Nanobody designs against coenzyme PQQ synthesis protein D

The target is coenzyme PQQ synthesis protein D from Actinomycetes.

Target sequence: MPAESPGWRPSLARSIVLRHDRVRDADLLLMPERAVLLNVEAGHILRLCDGHRTVAEIVAHLAETFPGAPVAEDVPEFLDRVRGEGWVR

Starting nanobody, numbered sequentially along the chain: QLQLQESGPGLVKPSETLSLTCTVSGGSVRTRGIDNSWIRQPPGKGLEWIGHIAYGGIIEYNPSLKNRVTISVDTSKNQFSLKLSSVTAADTAVYYCARIDYRSKRIDSRGQGTLVTVSS

Predicted structure:
């Protein structure tokens, strides 16, 4: 499992917009040349990426929203992926 | 040993929806670092990526397929699926499900492929 900095407070990269698409009933990440769809959990994670929450705080919040899901393992992995894509800073 | 098997109809009429399922055995459909992917090879042409659904719920589609693609996962059946709507003869191809390592972009595993013919 990738390690996350304890002080990292993820936020969407400047060119990235999170929007809900009513046609697909799904969250989208919009970027200059493409759009990426998100499942419900991914959308919730990214809504919490406001630059003011650490990864641990995001995990804690989502444990209340999805109380059976392995959020402590899933959230850091997801954030590592989207940081690697350049969508989150 | 992890295996992938495509299943679904081999013949689809124009304007209808192509629907395929990939069953994963010997491993989990939900694996970190793996993009559960659909690719196809039209007759006489190279491989074309259709789209994928990643571990964390990130879904991407080939923009040339213009919103005709839906990829989903069913973790309870250890399967992921493809729906391609409004098909034409141009969609005739061998369809493969594949698990692609996100970081290396190499194919981790791939099904044997299934021919889908779009015919009036």
């Amino acid at each position: 499992m990738p390690a996350e900095s304890p002080g990292w407070r993820p936020s969407l990269a400047r060119s990235i917009v999170l929007r809900h698409d009513r046609v697909r009933d799904a969250d989208l990440l919009l970027m200059p040349e493409r759009a990426v769809l998100l499942n419900v959990e991914a959308g919730h994670i990214l809504r919490l990426c406001d630059g003011h929450r650490t990864v641990a705080e995001i995990v804690a919040h989502l444990a209340e929203t999805f109380p059976g899901a392995p959020v402590a393992e899933d959230v850091p992995e997801f954030l590592d992926r989207v940081r690697g894509e350049g969508w989150v800073r | 040993q992890l295996q992938l098997q495509e299943s679904g109809p081999g013949l689809v009429k124009p304007s209808e929806t192509l629907s395929l399922t990939c069953t994963v055995s010997g491993g989990s459909v939900r694996t970190r670092g793996i993009d559960n992917s659909w690719i196809r090879q039209p007759p006489g042409k190279g491989l074309e990526w259709i789209g994928h659904i990643a571990y964390g719920g990130i879904i991407e589609y080939n923009p040339s397929l213009k919103n005709r693609v839906t990829i989903s996962v069913d973790t309870s059946k250890n399967q992921f699926s493809l729906k391609l709507s409004s098909v034409t003869a141009a969609d005739t191809a061998v369809y493969y499900c594949a698990r692609i390592d996100y970081r290396s972009k190499r194919i981790d595993s791939r099904g044997q492929g299934t021919l889908v013919t779009v015919s009036s």

All structures and effects on binding described here are computed, not measured.

The first design carries Tyr102→Phe in the binder's CDR3, where the tyrosine rests against target Arg81. The mutation is predicted to be harmful, and the starting sequence remains the parent. Phenylalanine still meets Arg81 and also touches target Glu85, so the contacts do not explain the loss. The hydroxyl may simply suit these charged surroundings.

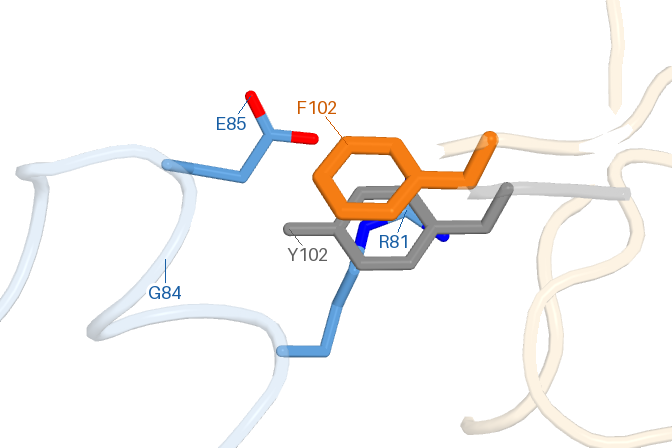
Tyr102→Phe, with the old side chain in gray, the new one in orange and target Arg81, Gly84 and Glu85 in blue. Only one of the repeated predictions is pictured each time, with dashes for its possible hydrogen bonds; the text counts only contacts that most of the models share.

Arg30→Tyr replaces a CDR1 arginine that forms a salt bridge with target Asp74. It is predicted to be harmful and is dropped. Tyrosine finds no lasting contact, so the design probably gives up a charge pair for nothing in return.

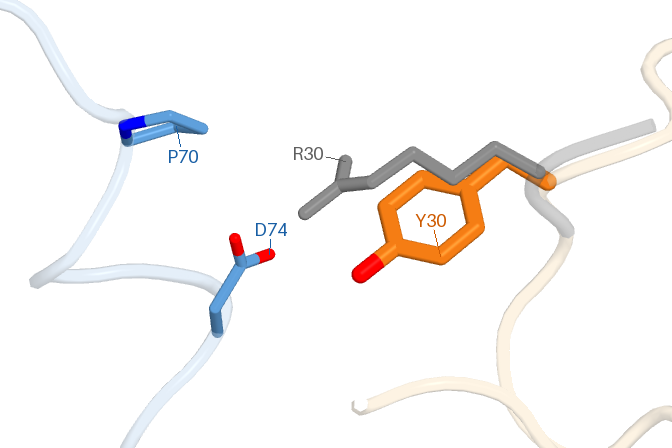
Arg30→Tyr with target Pro70 and Asp74.

In CDR2, Ile58→Leu alters a residue lying against target Phe78 and Trp87. Predicted to be helpful, the mutation enters the parent sequence. Leucine keeps both aromatic contacts and adds target Val36 and Val82. Moving the branch one carbon farther from the backbone seems to fit this hydrophobic patch better.

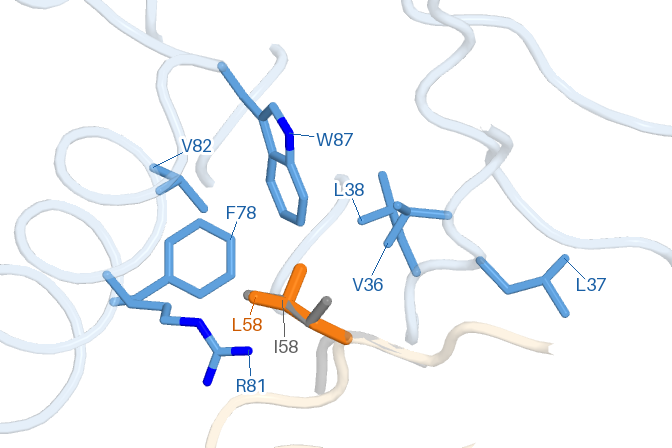
Ile58→Leu among target Val36, Phe78, Val82 and Trp87.

The next design pairs Gly33→Asn in CDR1 with Asp108→Val in CDR3. The glycine only grazes target Glu77, and the aspartate has no regular partner on the target. Together the mutations are predicted to be helpful, and both are carried forward. Neither new side chain holds a target contact, although the binder's framework Asn67 gains a hydrogen bond to target Arg24. The benefit may be indirect, perhaps through loop shape, and cannot be assigned to either mutation.

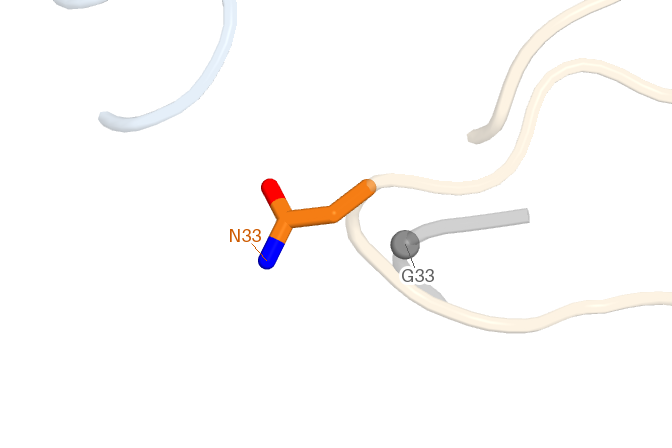
Gly33→Asn, with no target residue near enough to draw.

Arg30→Ser comes with Glu60→Tyr in CDR2. The arginine pairs with target Asp74, while the glutamate forms a salt bridge with target Arg34 and touches target Val36. This combination is predicted to be very harmful, and the parent sequence stands. No reliable binding pose emerges. Removing two charge pairs at once is a plausible cause.

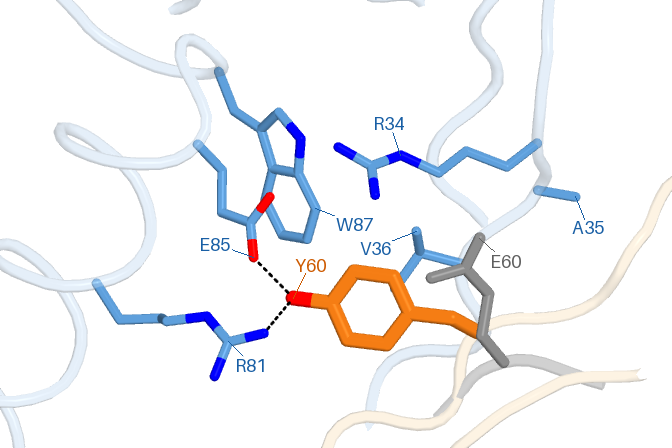
Glu60→Tyr with target Arg34, Val36, Glu85 and Trp87.

Glu60→Asp shortens the side chain that meets target Arg34 and Val36 by one carbon. The prediction is that this is very harmful, so glutamate stays. Aspartate retains the salt bridge and touches both residues, leaving the large loss unexplained by the contacts. The longer side chain may allow the charges to meet with better geometry.

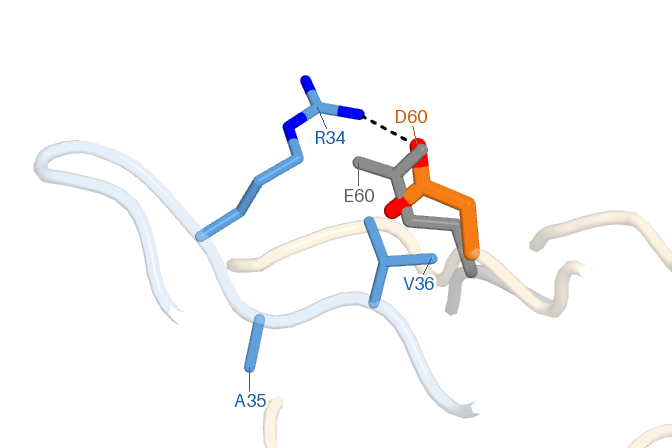
Glu60→Asp beside target Arg34, Ala35 and Val36.

Another design combines Arg30→Leu and Glu60→Phe, at the residues paired with target Asp74 and Arg34, respectively. It is predicted to be very harmful and is set aside. Leucine makes no stable contact, while phenylalanine lies against target Arg34, Val36, Arg81 and Trp87. The binder shifts, bringing its Leu58 against target Leu38 and its Pro63 against target Glu33 and Arg34. It loses the backbone hydrogen bond between its Gly57 and target Asn39, as well as the bond from its Asn67 to target Arg24. The added packing apparently cannot replace the lost polar interactions.

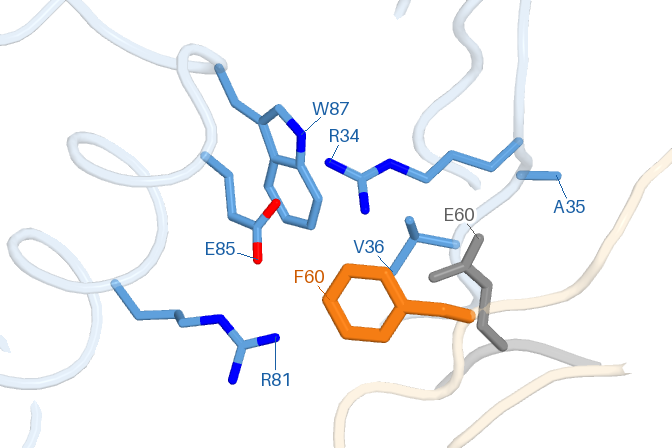
Glu60→Phe, from the double mutant, with target Arg34, Val36, Arg81 and Trp87.

Arg32→Asn changes a CDR1 residue that, in the parent sequence, lies against target Glu77 and forms a salt bridge with it. The predicted effect is harmful, and arginine is retained. Asparagine only brushes Glu77, probably because it lacks both the reach and the positive charge.

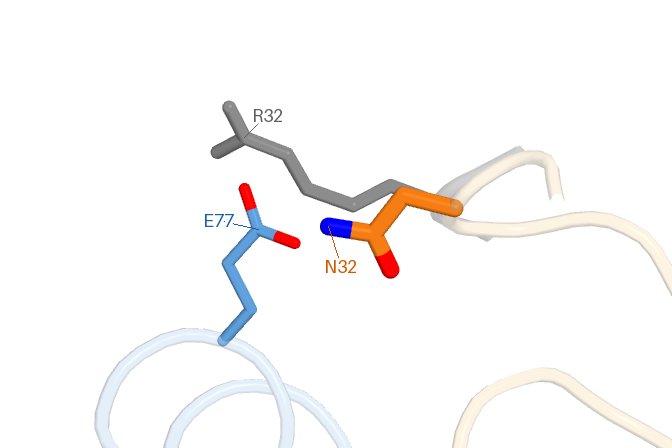
Arg32→Asn with target Glu77.

Leu58→Glu replaces the leucine that sits among target Val36, Phe78, Val82 and Trp87. This is predicted to be very harmful, so leucine stays. The binder can no longer be placed with confidence. A likely reason is the cost of stripping water from a carboxylate to bury it among nonpolar side chains.

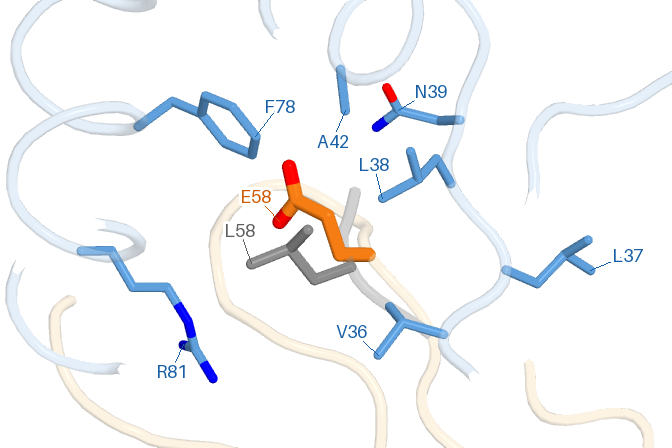
Leu58→Glu with target Val36, Leu38, Phe78 and Arg81.

With Arg32→Tyr, an aromatic ring takes the place of the arginine paired with target Glu77. The mutation is predicted to be harmful and is not kept. Tyrosine still rests against Glu77 but cannot form the salt bridge. Taken with the asparagine result, this suggests that charge matters at position 32 in this parent sequence.

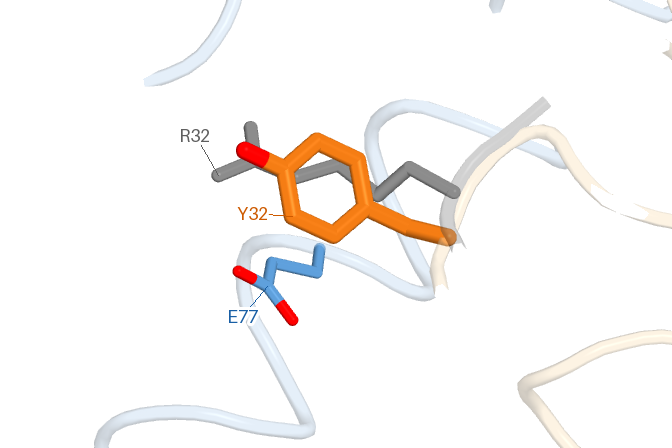
Arg32→Tyr with target Glu77.

Glu60→Phe is now made alone, at the glutamate that contacts target Arg34 and Val36. It is predicted to be very harmful, leaving the parent sequence unchanged. The ring touches target Arg34, Val36, Arg81 and Trp87. Binder Trp49 also reaches target Arg34, and binder Tyr61 gains packing against target Arg24 and a backbone hydrogen bond with target Ala35. However, the salt bridge is gone, as is the bond from binder Gly57 to target Asn39. These specific interactions seem to be worth more than the broader contact.

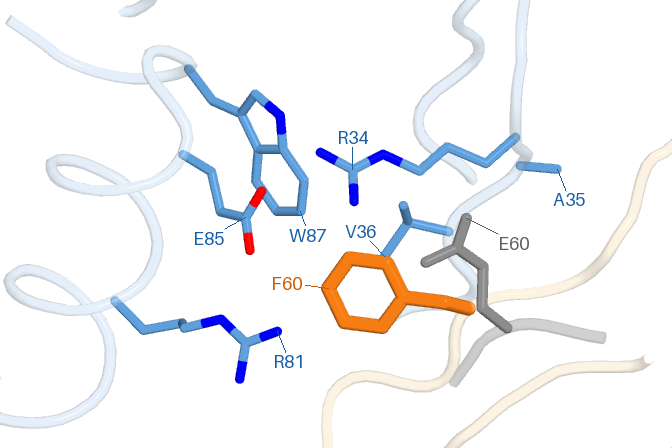
Glu60→Phe as a single mutation, with target Arg34, Val36, Arg81 and Trp87.

Tyr102→Asn changes the CDR3 tyrosine, which in the current parent sequence lies against target Arg81 and Glu85. Predicted to be very harmful, it is discarded. The design has no dependable pose, perhaps because a small amide cannot supply the broad surface that the ring offers these long side chains.

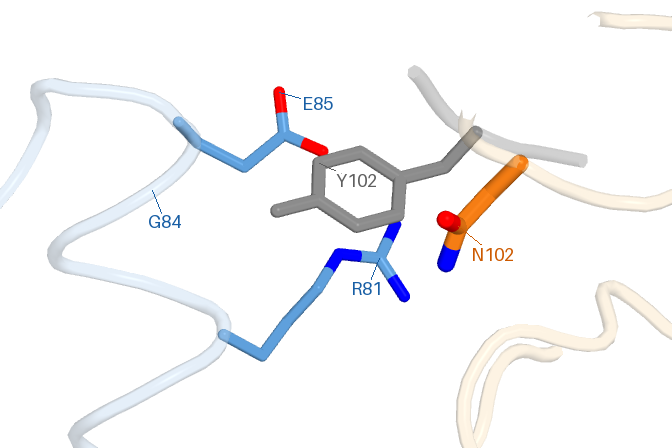
Tyr102→Asn with target Arg81, Gly84 and Glu85.

In CDR2, Tyr55→Lys replaces a ring that rests against target Glu77. The mutation is predicted to be helpful and joins the parent sequence. Lysine keeps the packing and forms a salt bridge with Glu77, while binder Arg32 loses its own bridge to that residue. Binder Leu58 also gains contact with target Arg81. Position 55 may be the better place from which to offer Glu77 a positive charge.

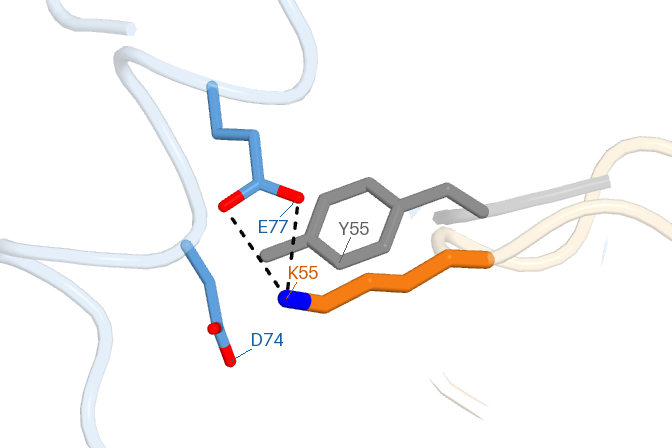
Tyr55→Lys with target Asp74 and Glu77.

Arg30→His and Tyr102→Thr are made together. By now the arginine only skims target Asp74, while the tyrosine still lies against target Arg81 and Glu85. The pair is predicted to be harmful, and neither is kept. Histidine has no lasting contact, and threonine holds Arg81 but not Glu85, although binder Tyr61 gains contact with target Leu37. Losing the ring may contribute, but the two effects cannot be separated.

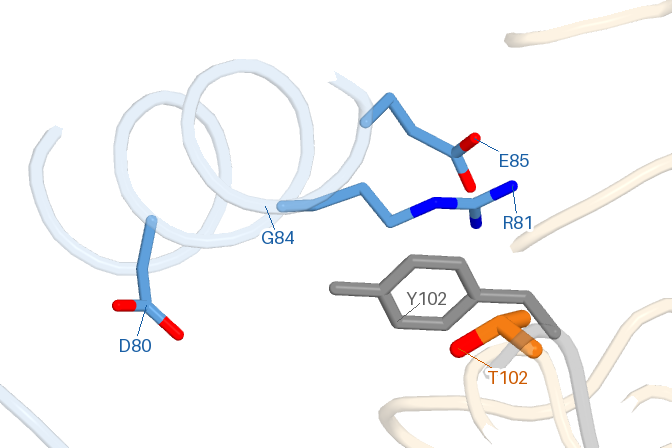
Tyr102→Thr with target Asp80, Arg81, Gly84 and Glu85.

Tyr102→Lys exchanges the same ring, against target Arg81 and Glu85, for a flexible, positively charged side chain. The change is predicted to be very harmful, and tyrosine remains. No trustworthy pose is found. Lysine lacks the flat surface and may also be repelled by Arg81, despite the acidic residues nearby.

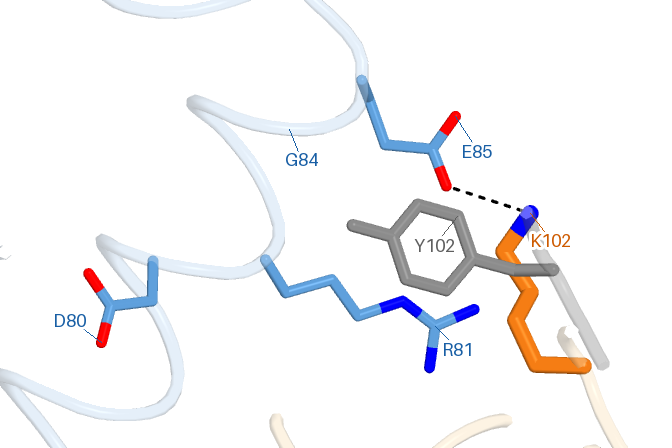
Tyr102→Lys with target Asp80, Arg81, Gly84 and Glu85.

Arg30→Gly is combined with Glu60→Tyr, changing one residue in marginal contact with target Asp74 and one paired with target Arg34. These mutations are predicted to be very harmful and are dropped. The binder's placement becomes uncertain. Loss of the Arg34 salt bridge is a likely contributor, though glycine could also loosen CDR1.

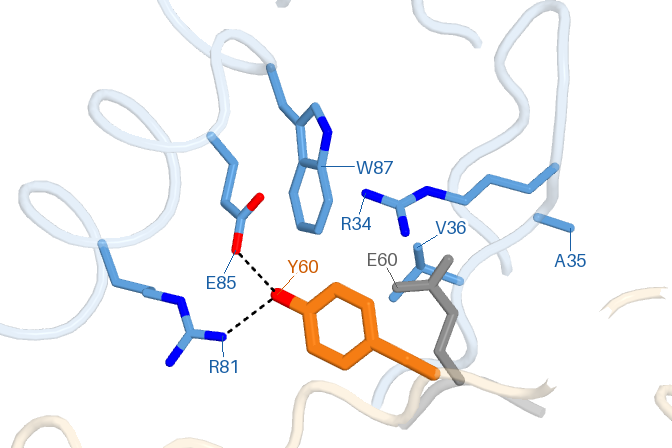
Glu60→Tyr near target Arg34, Val36, Arg81 and Trp87.

Gly56→Trp and Glu60→Tyr both fall in CDR2. The glycine lightly touches target Asn39, Ala42 and Phe78, and the glutamate pairs with target Arg34. The combination is predicted to be very harmful, so the parent sequence stands. Tryptophan makes a backbone hydrogen bond to target Asn39 and lies against target Glu41, Ile45, Asp74 and Phe78. Tyrosine meets target Arg34, Val36 and Trp87 and hydrogen-bonds to target Glu85. Meanwhile the salt bridge disappears, binder Gly57 loses its bond to Asn39, and binder Leu58 loses touch with target Val36 and Arg81. The two bulky residues may displace the loop, though their shares in the loss are unknown.

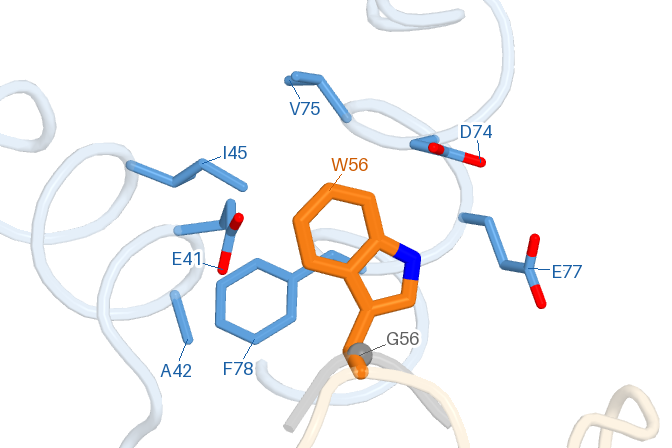
Gly56→Trp with target Glu41, Ile45, Asp74 and Phe78.

The best design overall carries Gly33→Asn, Tyr55→Lys, Ile58→Leu and Asp108→Val. It is predicted to be a large improvement on the start, and its interface is modelled with confidence.

Final sequence: QLQLQESGPGLVKPSETLSLTCTVSGGSVRTRNIDNSWIRQPPGKGLEWIGHIAKGGLIEYNPSLKNRVTISVDTSKNQFSLKLSSVTAADTAVYYCARIDYRSKRIVSRGQGTLVTVSS

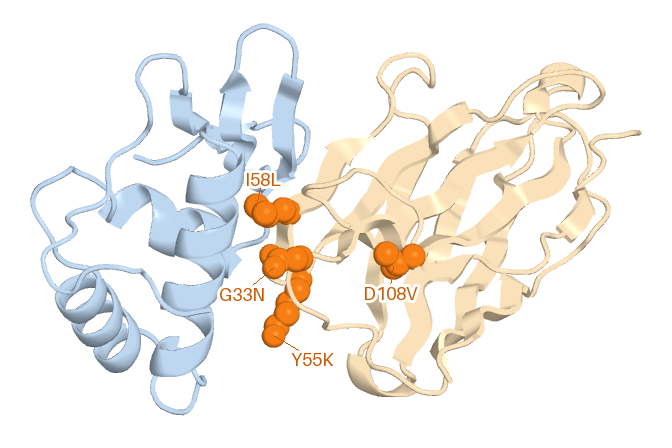
The final complex, with the target in pale blue, the binder in pale orange and the side chains that differ from the start as orange spheres.

For this target, the predictions favor an interface centred on the binder's CDR2. Position 58 does best with leucine, set against target Val36, Phe78 and Trp87. Around it, the preferred side chains are lysine at 55 for target Glu77 and glutamate at 60 for target Arg34, where even aspartate falls far short. Binder Gly57 and Ile59 add backbone hydrogen bonds to target Asn39 and Leu37.

Outside CDR2, the predictions favor tyrosine at binder position 102, against target Arg81 and Glu85, over every replacement tried. They also favor arginines at 30 and 32, near target Asp74 and Glu77, although both were tested singly only while they still formed salt bridges. Binder Asp35 pairs with target Arg81 and binder Asn67 bonds to target Arg24, but neither was varied, and binder Asn33 and Val108 are supported only as a pair. The changes to avoid are a negative charge at 58, loss of the tyrosine at 102, and an aromatic ring at 60, which can touch more of the target and still lower predicted binding.